The target is an insect (Endopterygota) protein of the gamma-glutamylcyclotransferase family, possibly a single domain of it. The site is made mostly of helices and loops, with exposed aromatic and aliphatic side chains set among acidic ones, and the binder is a nanobody.

Target sequence: MSSSLSKVFVYGTLKKNQPNHYWLTNKNNGAASFLSNGTTKIRYPLVISTRYNIPFLLNKPGIGRNIKGEIYEINDEMLTKLDILEDYPELYDRQIEPIETDSGLVHCWVYLLRNFPTKMLDKSHLEEYTETSELPYLESYDSSSEPHDAFDISKDRL

Starting nanobody: QLQLVESGGGLVQAGGSMRLSCAASGTVVNAIMGWHRQAPGKQRELVARIRFRYTAYDDSVKGRFTISRDNTKNTVYLQMNSLKVEDTAVYYCAALKIVSGPELEYTPYWGQGTQVTVSS

The predicted pose of the binder on its target:
């Protein structure tokens, strides 16, 4: 009868102080509580791709780095909204992963990209994502700056 | 295949208001949604775009036009206020979506357009 709780590990734009963190704090999306920082036990490639500078975690275990991120405890409503945000299962998949924390191993949902061009593996493999002024996330552009044409795909860096 | 259908266009007097709607046949929550317009003899130009909470506008419409979305209806809106004759154009709804498959690419989807005519 009580709603179940899940743990999710976020490594990209959903992290605190990153462009999509507000999805987790918006009460209309459900409930989320920060549990701890963590690092994936299994190595994965975390890369920045497309002209929108999107962080992608590629489902190639054993390649790349142990990925730093944050663990949140979430209710079923929030998990449903995150699935919509990540376009699961059409774009991202999710799976349970062991996450190292100061208090031990915690098993968390992690969103990963299963289908991707192999050339994405040639990009720099990050240990941690942080939006920078040199690689601004598209959704961080505001209307006061000269906007890129979002539909000019000829400039895609993928 | 995602389909986009615009509605709400028509004839309006200068200084008036009009709201355009764009209904999508599937979820567009993750998509970059945009309104473009094409005046006679001109190239199609971006008017406004939205993804999640982030919006951007062409300078010619800032302060007059507002893009918004209702994710429960898979619908994107363009509220147009203080309309000018120069706003006369065919307005197109567009979506830019990453589609799963053997290639990870942004795929554009376009509606058929709706005419907006602003009379003096």
């Amino acid at each position: 009868m009580s709603s179940s709780l899940s743990k999710v590990f976020v490594y990209g734009t959903l992290k605190k102080n990153q462009p999509n963190h507000y999805w987790l704090t918006n009460k209309n999306n459900g409930a989320a509580s920060f549990l701890s920082n963590g690092t994936t036990k299994i190595r994965y490639p975390l890369v920045i791709s497309t002209r929108y500078n999107i962080p992608f975690l590629l489902n190639k275990p054993g390649i790349g780095r142990n990925i730093k991120g944050e663990i949140y405890e979430i209710n079923d409503e929030m998990l449903t909204k995150l699935d919509i945000l990540e376009d699961y299962p059409e774009l991202y998949d999710r799976q349970i992963e062991p996450i190292e924390t100061d208090s031990g191993l915690v098993h968390c949902w992690v969103y990963l990209l299963r289908n991707f061009p192999t050339k994405m593996l040639d990009k720099s493999h990050l240990e941690e994502y942080t939006e920078t002024s040199e690689l601004p996330y598209l959704e961080s552009y505001d209307s006061s700056s000269e906007p890129h044409d979002a539909f000019d795909i000829s400039k895609d860096r993928l | 295949q995602l389909q986009l259908v615009e509605s709400g266009g028509g004839l309006v007097q200068a200084g008036g208001s009009m709201r355009l709607s764009c209904a999508a046949s599937g979820t567009v929550v993750n998509a970059i949604m945009g309104w473009h317009r094409q005046a006679p003899g001109k190239q199609r130009e971006l008017v406004a775009r939205i993804r999640f909470r982030y919006t951007a506008y062409d300078d010619s419409v800032k302060g007059r036009f507002t893009i918004s979305r209702d994710n429960t209806k898979n619908t994107v809106y363009l509220q147009m206020n203080s309309l000018k004759v120069e706003d006369t154009a065919v307005y197109y709804c567009a979506a830019l979506k990453i589609v799963s498959g053997p290639e990870l690419e942004y795929t554009p989807y376009w509606g058929q357009g709706t005419q907006v005519t602003v009379s003096s």

All structures and binding outcomes described here come from a model's predictions, and none has been measured at the bench. Residues are numbered sequentially along each chain, without an antibody numbering scheme.

In the starting model, CDR1 reaches target Trp23, Ile84, Leu85 and Tyr52, while CDR2 spans the stretches around target Pro19 and Tyr137. CDR3 covers a hydrophobic patch around target Phe56 and, together with CDR1 and the framework, surrounds target Phe151. Every edit is to the binder, and each design is compared with its parent, the best design up to that point.

Val29Trp + Tyr54Met is predicted to impair binding. In the parent, Val29 of CDR1 rests against target Trp23 and Ile84, and Tyr54 of CDR2 hydrogen-bonds to the backbone of target Pro19 while lying against Glu139. Tryptophan may be too bulky for the valine's place, and methionine lacks the hydroxyl for that bond. The model cannot place this variant reliably, so both explanations are inferences.

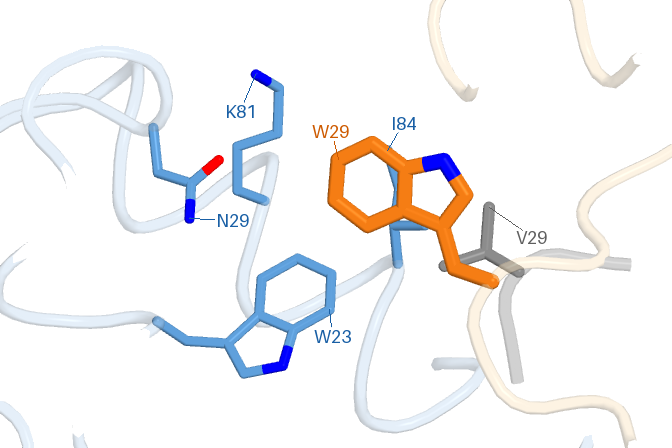
Val29Trp beside target Trp23, Asn29, Lys81 and Ile84, with the old side chain in gray, the new one in orange and target residues in blue. Dashes in these pictures mark polar contacts in a single prediction; the text follows the consensus of the predictions, so the two can differ.

Met33Phe + Tyr57Leu leaves computed binding about where it was. Position 33 in CDR1 only grazes target Phe151, whether it holds methionine or phenylalanine. Tyr57 in CDR2 has a marginal contact with target Pro147, which leucine gives up. Both positions seem too peripheral for these substitutions to matter, and neither edit is kept.

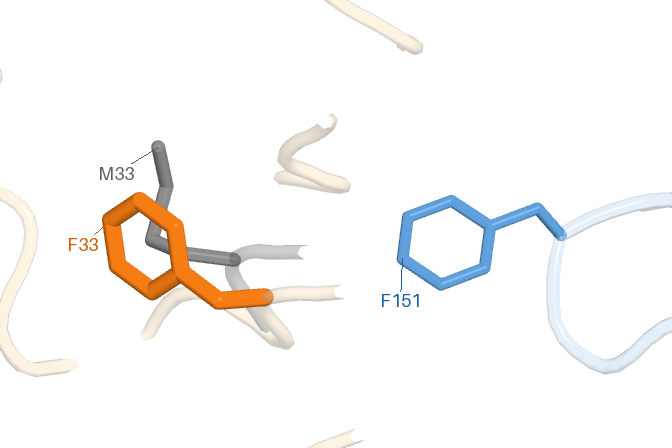
Met33Phe and target Phe151.

With Ile32Leu + Arg53Gly, computed binding goes down. The parent's Ile32 in CDR1 touches two target rings, Tyr52 and Phe151, and its Arg53 in CDR2 lies against target Tyr22. Leucine moves the branch point of the first side chain, and glycine removes the second entirely while loosening the loop. No dependable pose emerges to show which matters more.

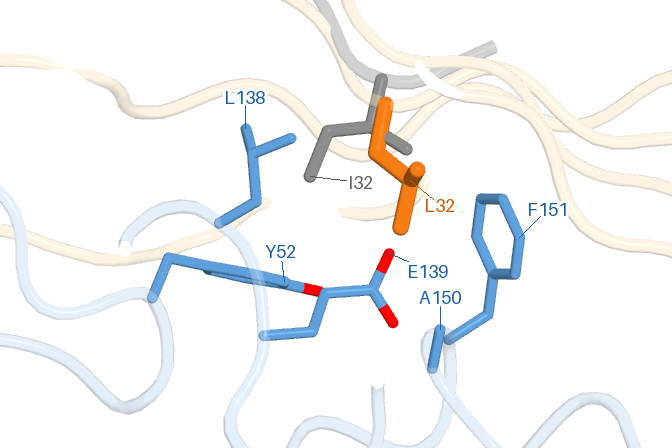
Ile32Leu among target Tyr52, Leu138, Glu139, Ala150 and Phe151.

Tyr54Arg + Tyr106Trp performs much like the parent in silico. Arg54 exchanges the tyrosine's contacts for salt bridges to target Glu131 and Glu139 and a hydrogen bond to the backbone of Tyr137. In CDR3, Trp106 stays on target Thr50 and Tyr52 but trades Ile153 for Ile54 and Asp156. Exposed salt bridges often repay little more than the cost of displacing water, which may be why the new pairs bring no advantage.

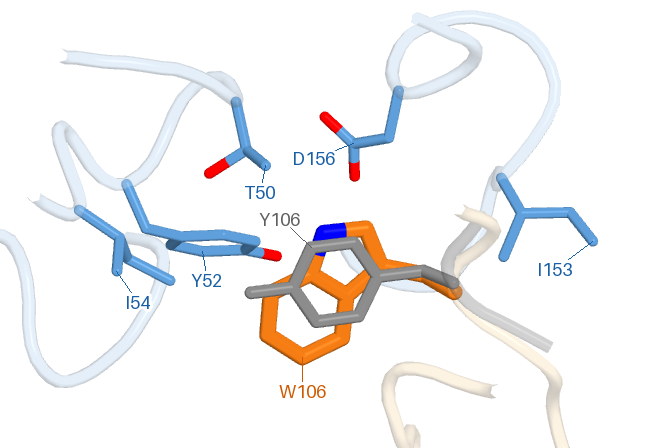
Tyr106Trp with target Thr50, Tyr52, Ile54, Ile153 and Asp156.

Thr55Asn + Tyr106Ile is also predicted to make little difference. Thr55 in CDR2 just brushes target Asp142, and asparagine finds no lasting partner. Ile106 holds on to target Thr50 and Tyr52 and meets Asp156 in place of Ile153. This suggests that a sizeable aliphatic group can stand in for the ring at binder position 106.

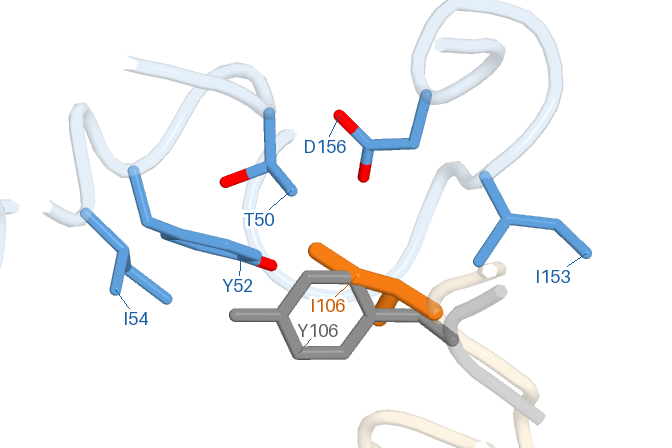
Tyr106Ile near target Thr50, Tyr52, Ile153 and Asp156.

For Ala94Phe + Leu96Met, both in CDR3, computed binding is essentially unchanged. The parent's Ala94 and Leu96 both touch target Phe151, whereas neither replacement does, although Met96 keeps target Ile153. Binder Ile32 also leaves that ring. Meanwhile binder Arg49 comes against it and binder Glu105 meets target Arg157, so the rearrangement may make up for what is lost.

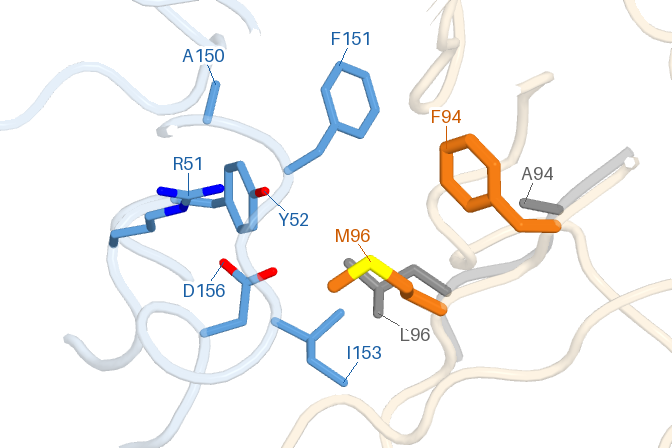
Ala94Phe and Leu96Met with target Tyr52, Ala150, Phe151 and Ile153.

Val29Met + Tyr106Lys gives a predicted loss, and the model settles on no convincing complex. Methionine asks for more room than valine beside target Trp23 and Ile84. Lysine brings a charge to the spot where tyrosine lies against target Thr50, Tyr52 and Ile153. Either crowding or a partly buried charge could be responsible.

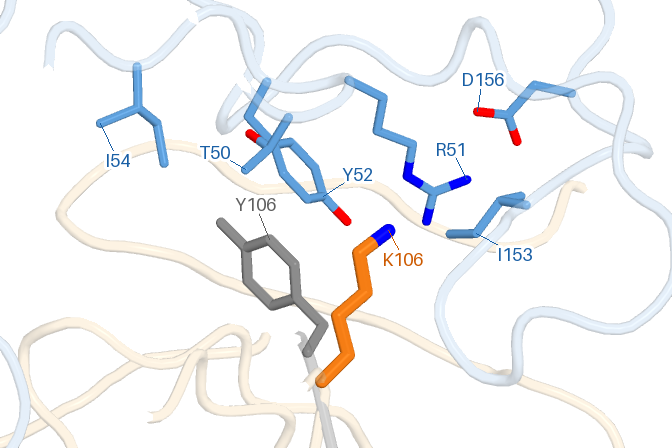
Tyr106Lys with target Thr50, Arg51, Tyr52, Ile153 and Asp156.

Arg53Glu + Thr55Ala underperforms in silico. The variant's placement is uncertain, but Thr55 has only its faint contact with target Asp142 to lose and has already been replaced without evident cost. Suspicion therefore falls on binder position 53, where a shorter, negative side chain may be a poor substitute for arginine against the ring of target Tyr22.

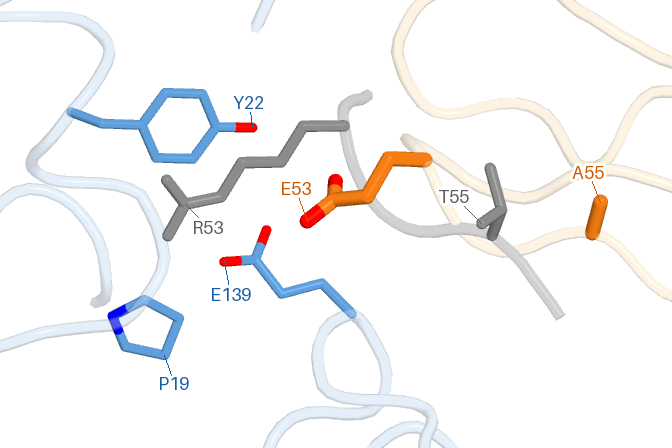
Arg53Glu and Thr55Ala with target Pro19, Tyr22 and Glu139.

Arg51Asn + Tyr54Trp, both in CDR2, comes out about level with the parent in the prediction. Binder Arg51 hydrogen-bonds to target Tyr137 and forms a salt bridge with Glu139, while asparagine simply rests on target Leu138. Trp54 hardly reaches target Tyr137, and binder Arg53 leaves target Tyr22 to pair with Glu131. The loop appears to have more than one comparable way of meeting this surface.

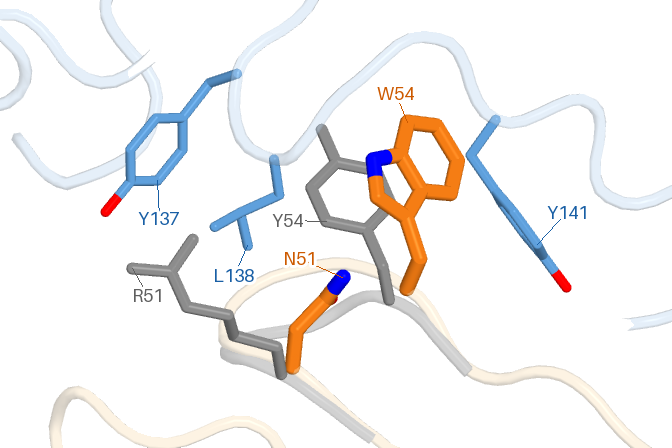
Arg51Asn and Tyr54Trp near target Tyr137, Leu138 and Tyr141, with the old binder laid onto the new pose.

Val29Tyr + Tyr106Ala is expected to hurt binding badly. There is no trustworthy pose to inspect, but the pair again puts a larger residue beside target Trp23 and Ile84, and it strips away the ring that covers target Thr50, Tyr52 and Ile153. Overfilling one contact while emptying another would plausibly account for a large predicted loss.

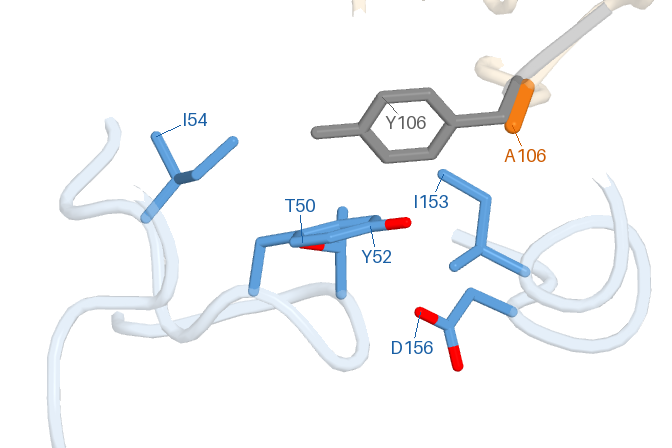
Tyr106Ala with target Thr50, Tyr52, Ile54 and Ile153.

Arg51Tyr + Ile98Leu is predicted to improve binding and becomes the parent. Tyr51 replaces the arginine's polar bonds with packing against target Tyr137 and Leu138. In CDR3, Leu98 keeps target Phe56 but not the isoleucine's contact with Leu91, and nearby binder Ser100 gains a hydrogen bond to the backbone of target Asn115. Leucine's different branching may let the loop settle better, though this pair cannot separate the two edits.

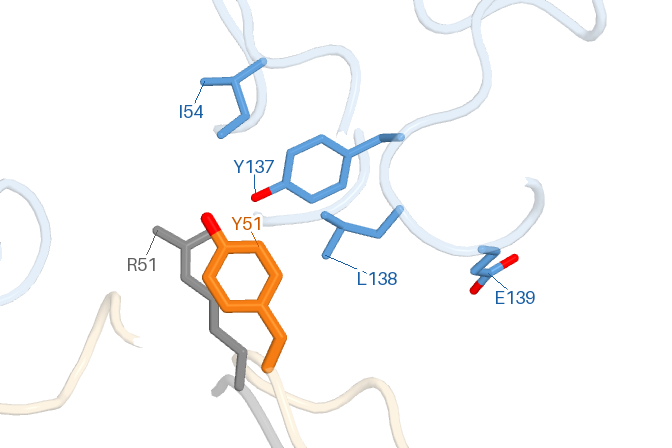
Arg51Tyr with target Ile54, Tyr137, Leu138 and Glu139.

Adding Val29Ala + Glu103Asp has no clear effect on computed binding, and the parent stays. Val29 here touches target Trp23, Ile84 and Leu85, of which alanine retains only Ile84. Either acid at CDR3 position 103 merely skims target Pro117. New contacts from binder Tyr51 to target Tyr52 and from binder Phe52 to target Tyr137 may offset the smaller CDR1 footprint.

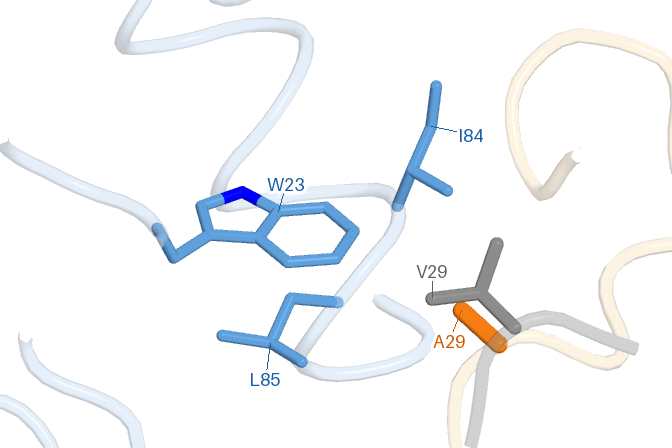
Val29Ala with target Trp23, Ile84 and Leu85.

Val29Ala + Tyr51Arg outperforms the parent in silico and is carried forward, with Leu98 still in place. Ala29 again touches only target Ile84, but now binder Thr27 reaches target Ile84 and Asp87, and binder Phe52 meets target Tyr137. The restored Arg51 gives up the tyrosine's packing to lie against target Tyr52 and hydrogen-bond to the backbone of Tyr137. Binder Ser100 loses contact with target Leu91, and binder Tyr106 loses a hydrogen bond to target Thr50. A smaller residue at 29 may let CDR1 sit closer, but alanine brings no gain in the previous design, so any benefit seems to depend on the accompanying residues.

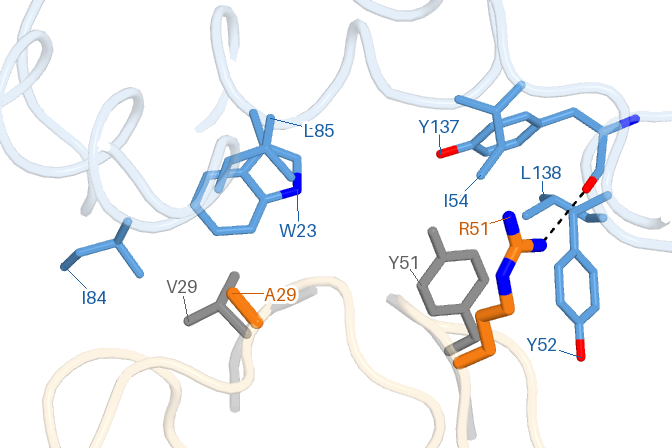
Val29Ala and Tyr51Arg with target Trp23, Tyr52, Ile84, Leu85, Tyr137 and Leu138.

With Arg51Trp + Tyr106Trp, computed binding goes down. Trp51 spreads over target Tyr52, Ile54 and Leu138 but drops the backbone bond to Tyr137. Trp106 keeps target Tyr52, exchanges Thr50 for Ile54 and adds a hydrogen bond to Asp156. Since Trp106 is tolerated in an earlier pair, the lost backbone bond or the presence of two bulky rings around the same target residues is a likelier cause than that edit alone.

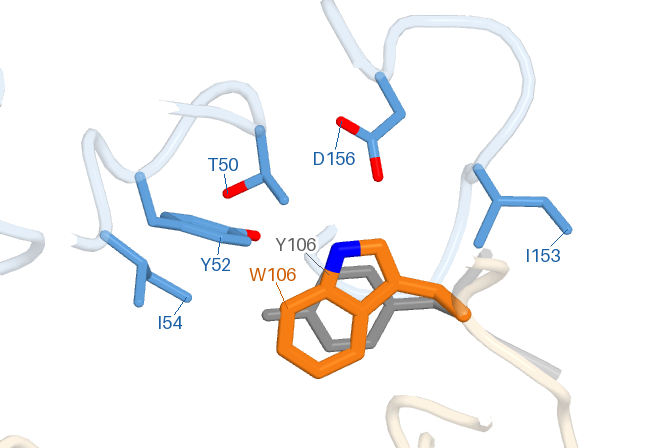
Tyr106Trp beside target Thr50, Tyr52, Ile54 and Asp156.

Arg51Ile + Ser100Glu brings a large predicted loss. Ile51 touches only target Leu138, abandoning Tyr52 and the Tyr137 backbone. Glu100 forms a salt bridge with target Arg114 and still bonds to Asn115, though no longer to its backbone. Binder Arg53 gains a bond to the backbone of target Pro19, and binder Tyr54 meets target Tyr137. In CDR1, however, Thr27 leaves target Ile84 and Asn30 loses its bond to the backbone of target Leu85. The new contacts apparently cannot compensate for losses spread across all three loops.

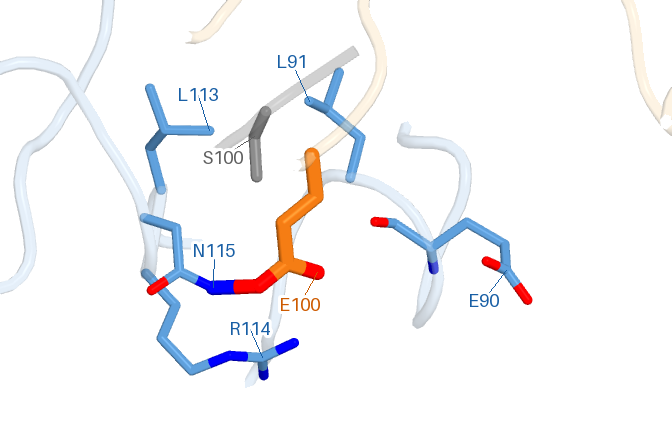
Ser100Glu with target Glu90, Leu91, Leu113, Arg114 and Asn115.

Ile32Trp + Arg53Tyr is expected to hurt. Trp32 keeps target Phe151 but loses Tyr52, and Tyr53 hydrogen-bonds to target Asn29 instead of lying on Tyr22. The nanobody shifts: its Thr27 leaves target Ile84 and Asp87, its Asn30 takes up those residues, and its Arg49 moves from target Ala150 to Phe151. The new rings may be accommodated only at the price of a poorer overall fit.

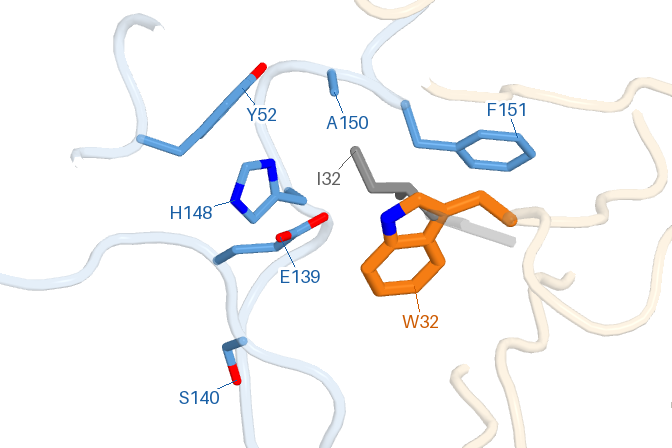
Ile32Trp among target Tyr52, Glu139, His148, Ala150 and Phe151.

Met33Val + Arg53Asp underperforms by a wide margin in silico and yields no reliable complex. Met33 scarcely reaches target Phe151, although valine there could affect the nanobody's own packing. Aspartate is short and negative, probably ill suited to replacing arginine along target Tyr22. That reading agrees with the other designs that remove Arg53, but none changes it alone.

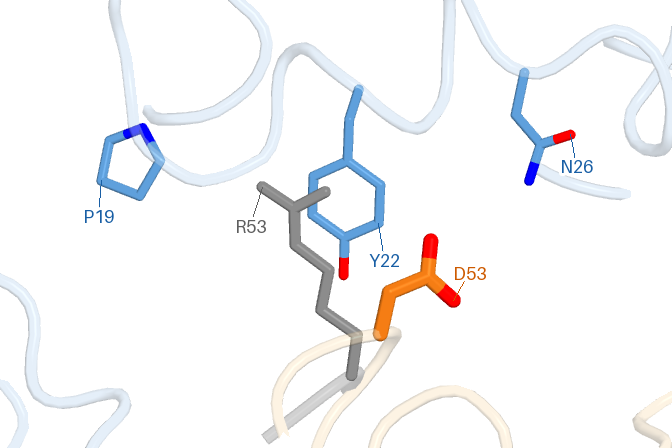
Arg53Asp with target Pro19, Tyr22 and Asn26.

Ala95Leu + Leu104Met, both in CDR3, is predicted to impair binding. Position 95 stays at the fringe of target Phe151. Met104 retains the leucine's partners, target Phe56, Leu113, Pro117 and Met120, and adds Leu158. The contacts do not explain this result.

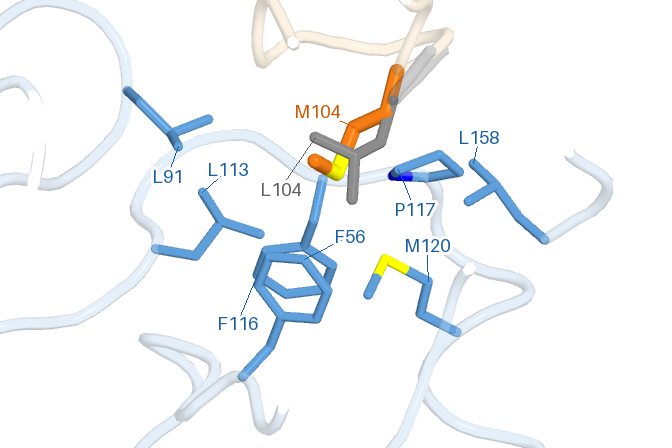
Leu104Met with target Phe56, Leu113, Pro117, Met120 and Leu158.

The best design overall is the one produced by Val29Ala + Tyr51Arg. Because position 51 has returned to arginine, it differs from the start only by Val29Ala + Ile98Leu. Its predicted binding is far better than the starting nanobody's, and the model has moderate confidence in its interface.

Final nanobody: QLQLVESGGGLVQAGGSMRLSCAASGTVANAIMGWHRQAPGKQRELVARIRFRYTAYDDSVKGRFTISRDNTKNTVYLQMNSLKVEDTAVYYCAALKLVSGPELEYTPYWGQGTQVTVSS

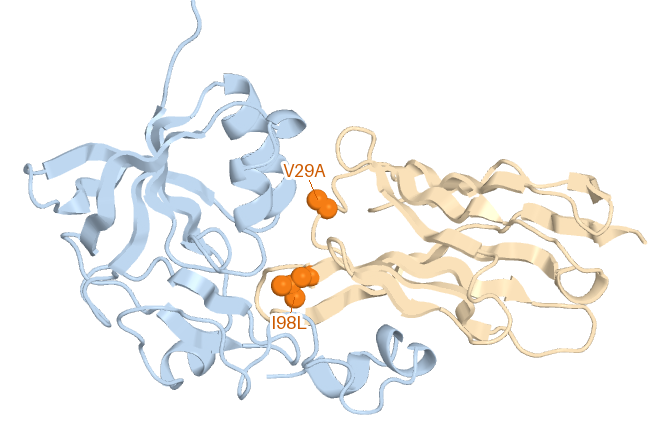
The whole final complex, with the target in pale blue, the binder in pale orange and the side chains that differ from the start as orange spheres.

The predictions favor a binder that covers this target's hydrophobic patches with moderately sized side chains. Binder Ile32, His36, Leu46, Ala94 and Leu96 surround target Phe151, while leucines at 98 and 104 cover the patch around target Phe56. Position 106 appears to need a substantial hydrophobic group against target Tyr52, with tyrosine retained and isoleucine tolerated. Position 29, beside target Ile84, fares best when small, as alanine or valine.

Around that packing, the favored design hydrogen-bonds to the target's backbone, from binder Asn30 to Leu85, from binder Arg51 to Tyr137 and from binder Ser100 to Asn115. It also keeps arginine at 53 against target Tyr22. Position 51 accepts asparagine or tyrosine in some combinations, whereas every design that replaces Arg53 is a predicted loss.

The predictions argue against enlarging position 29, replacing Ile32, putting an acid at 53 or 100, putting tryptophan or isoleucine at 51, and putting lysine or alanine at 106. Extra salt bridges or broader contact do not by themselves signal a predicted gain. Since the edits all come in pairs, these preferences are inferences, firmest where several designs agree.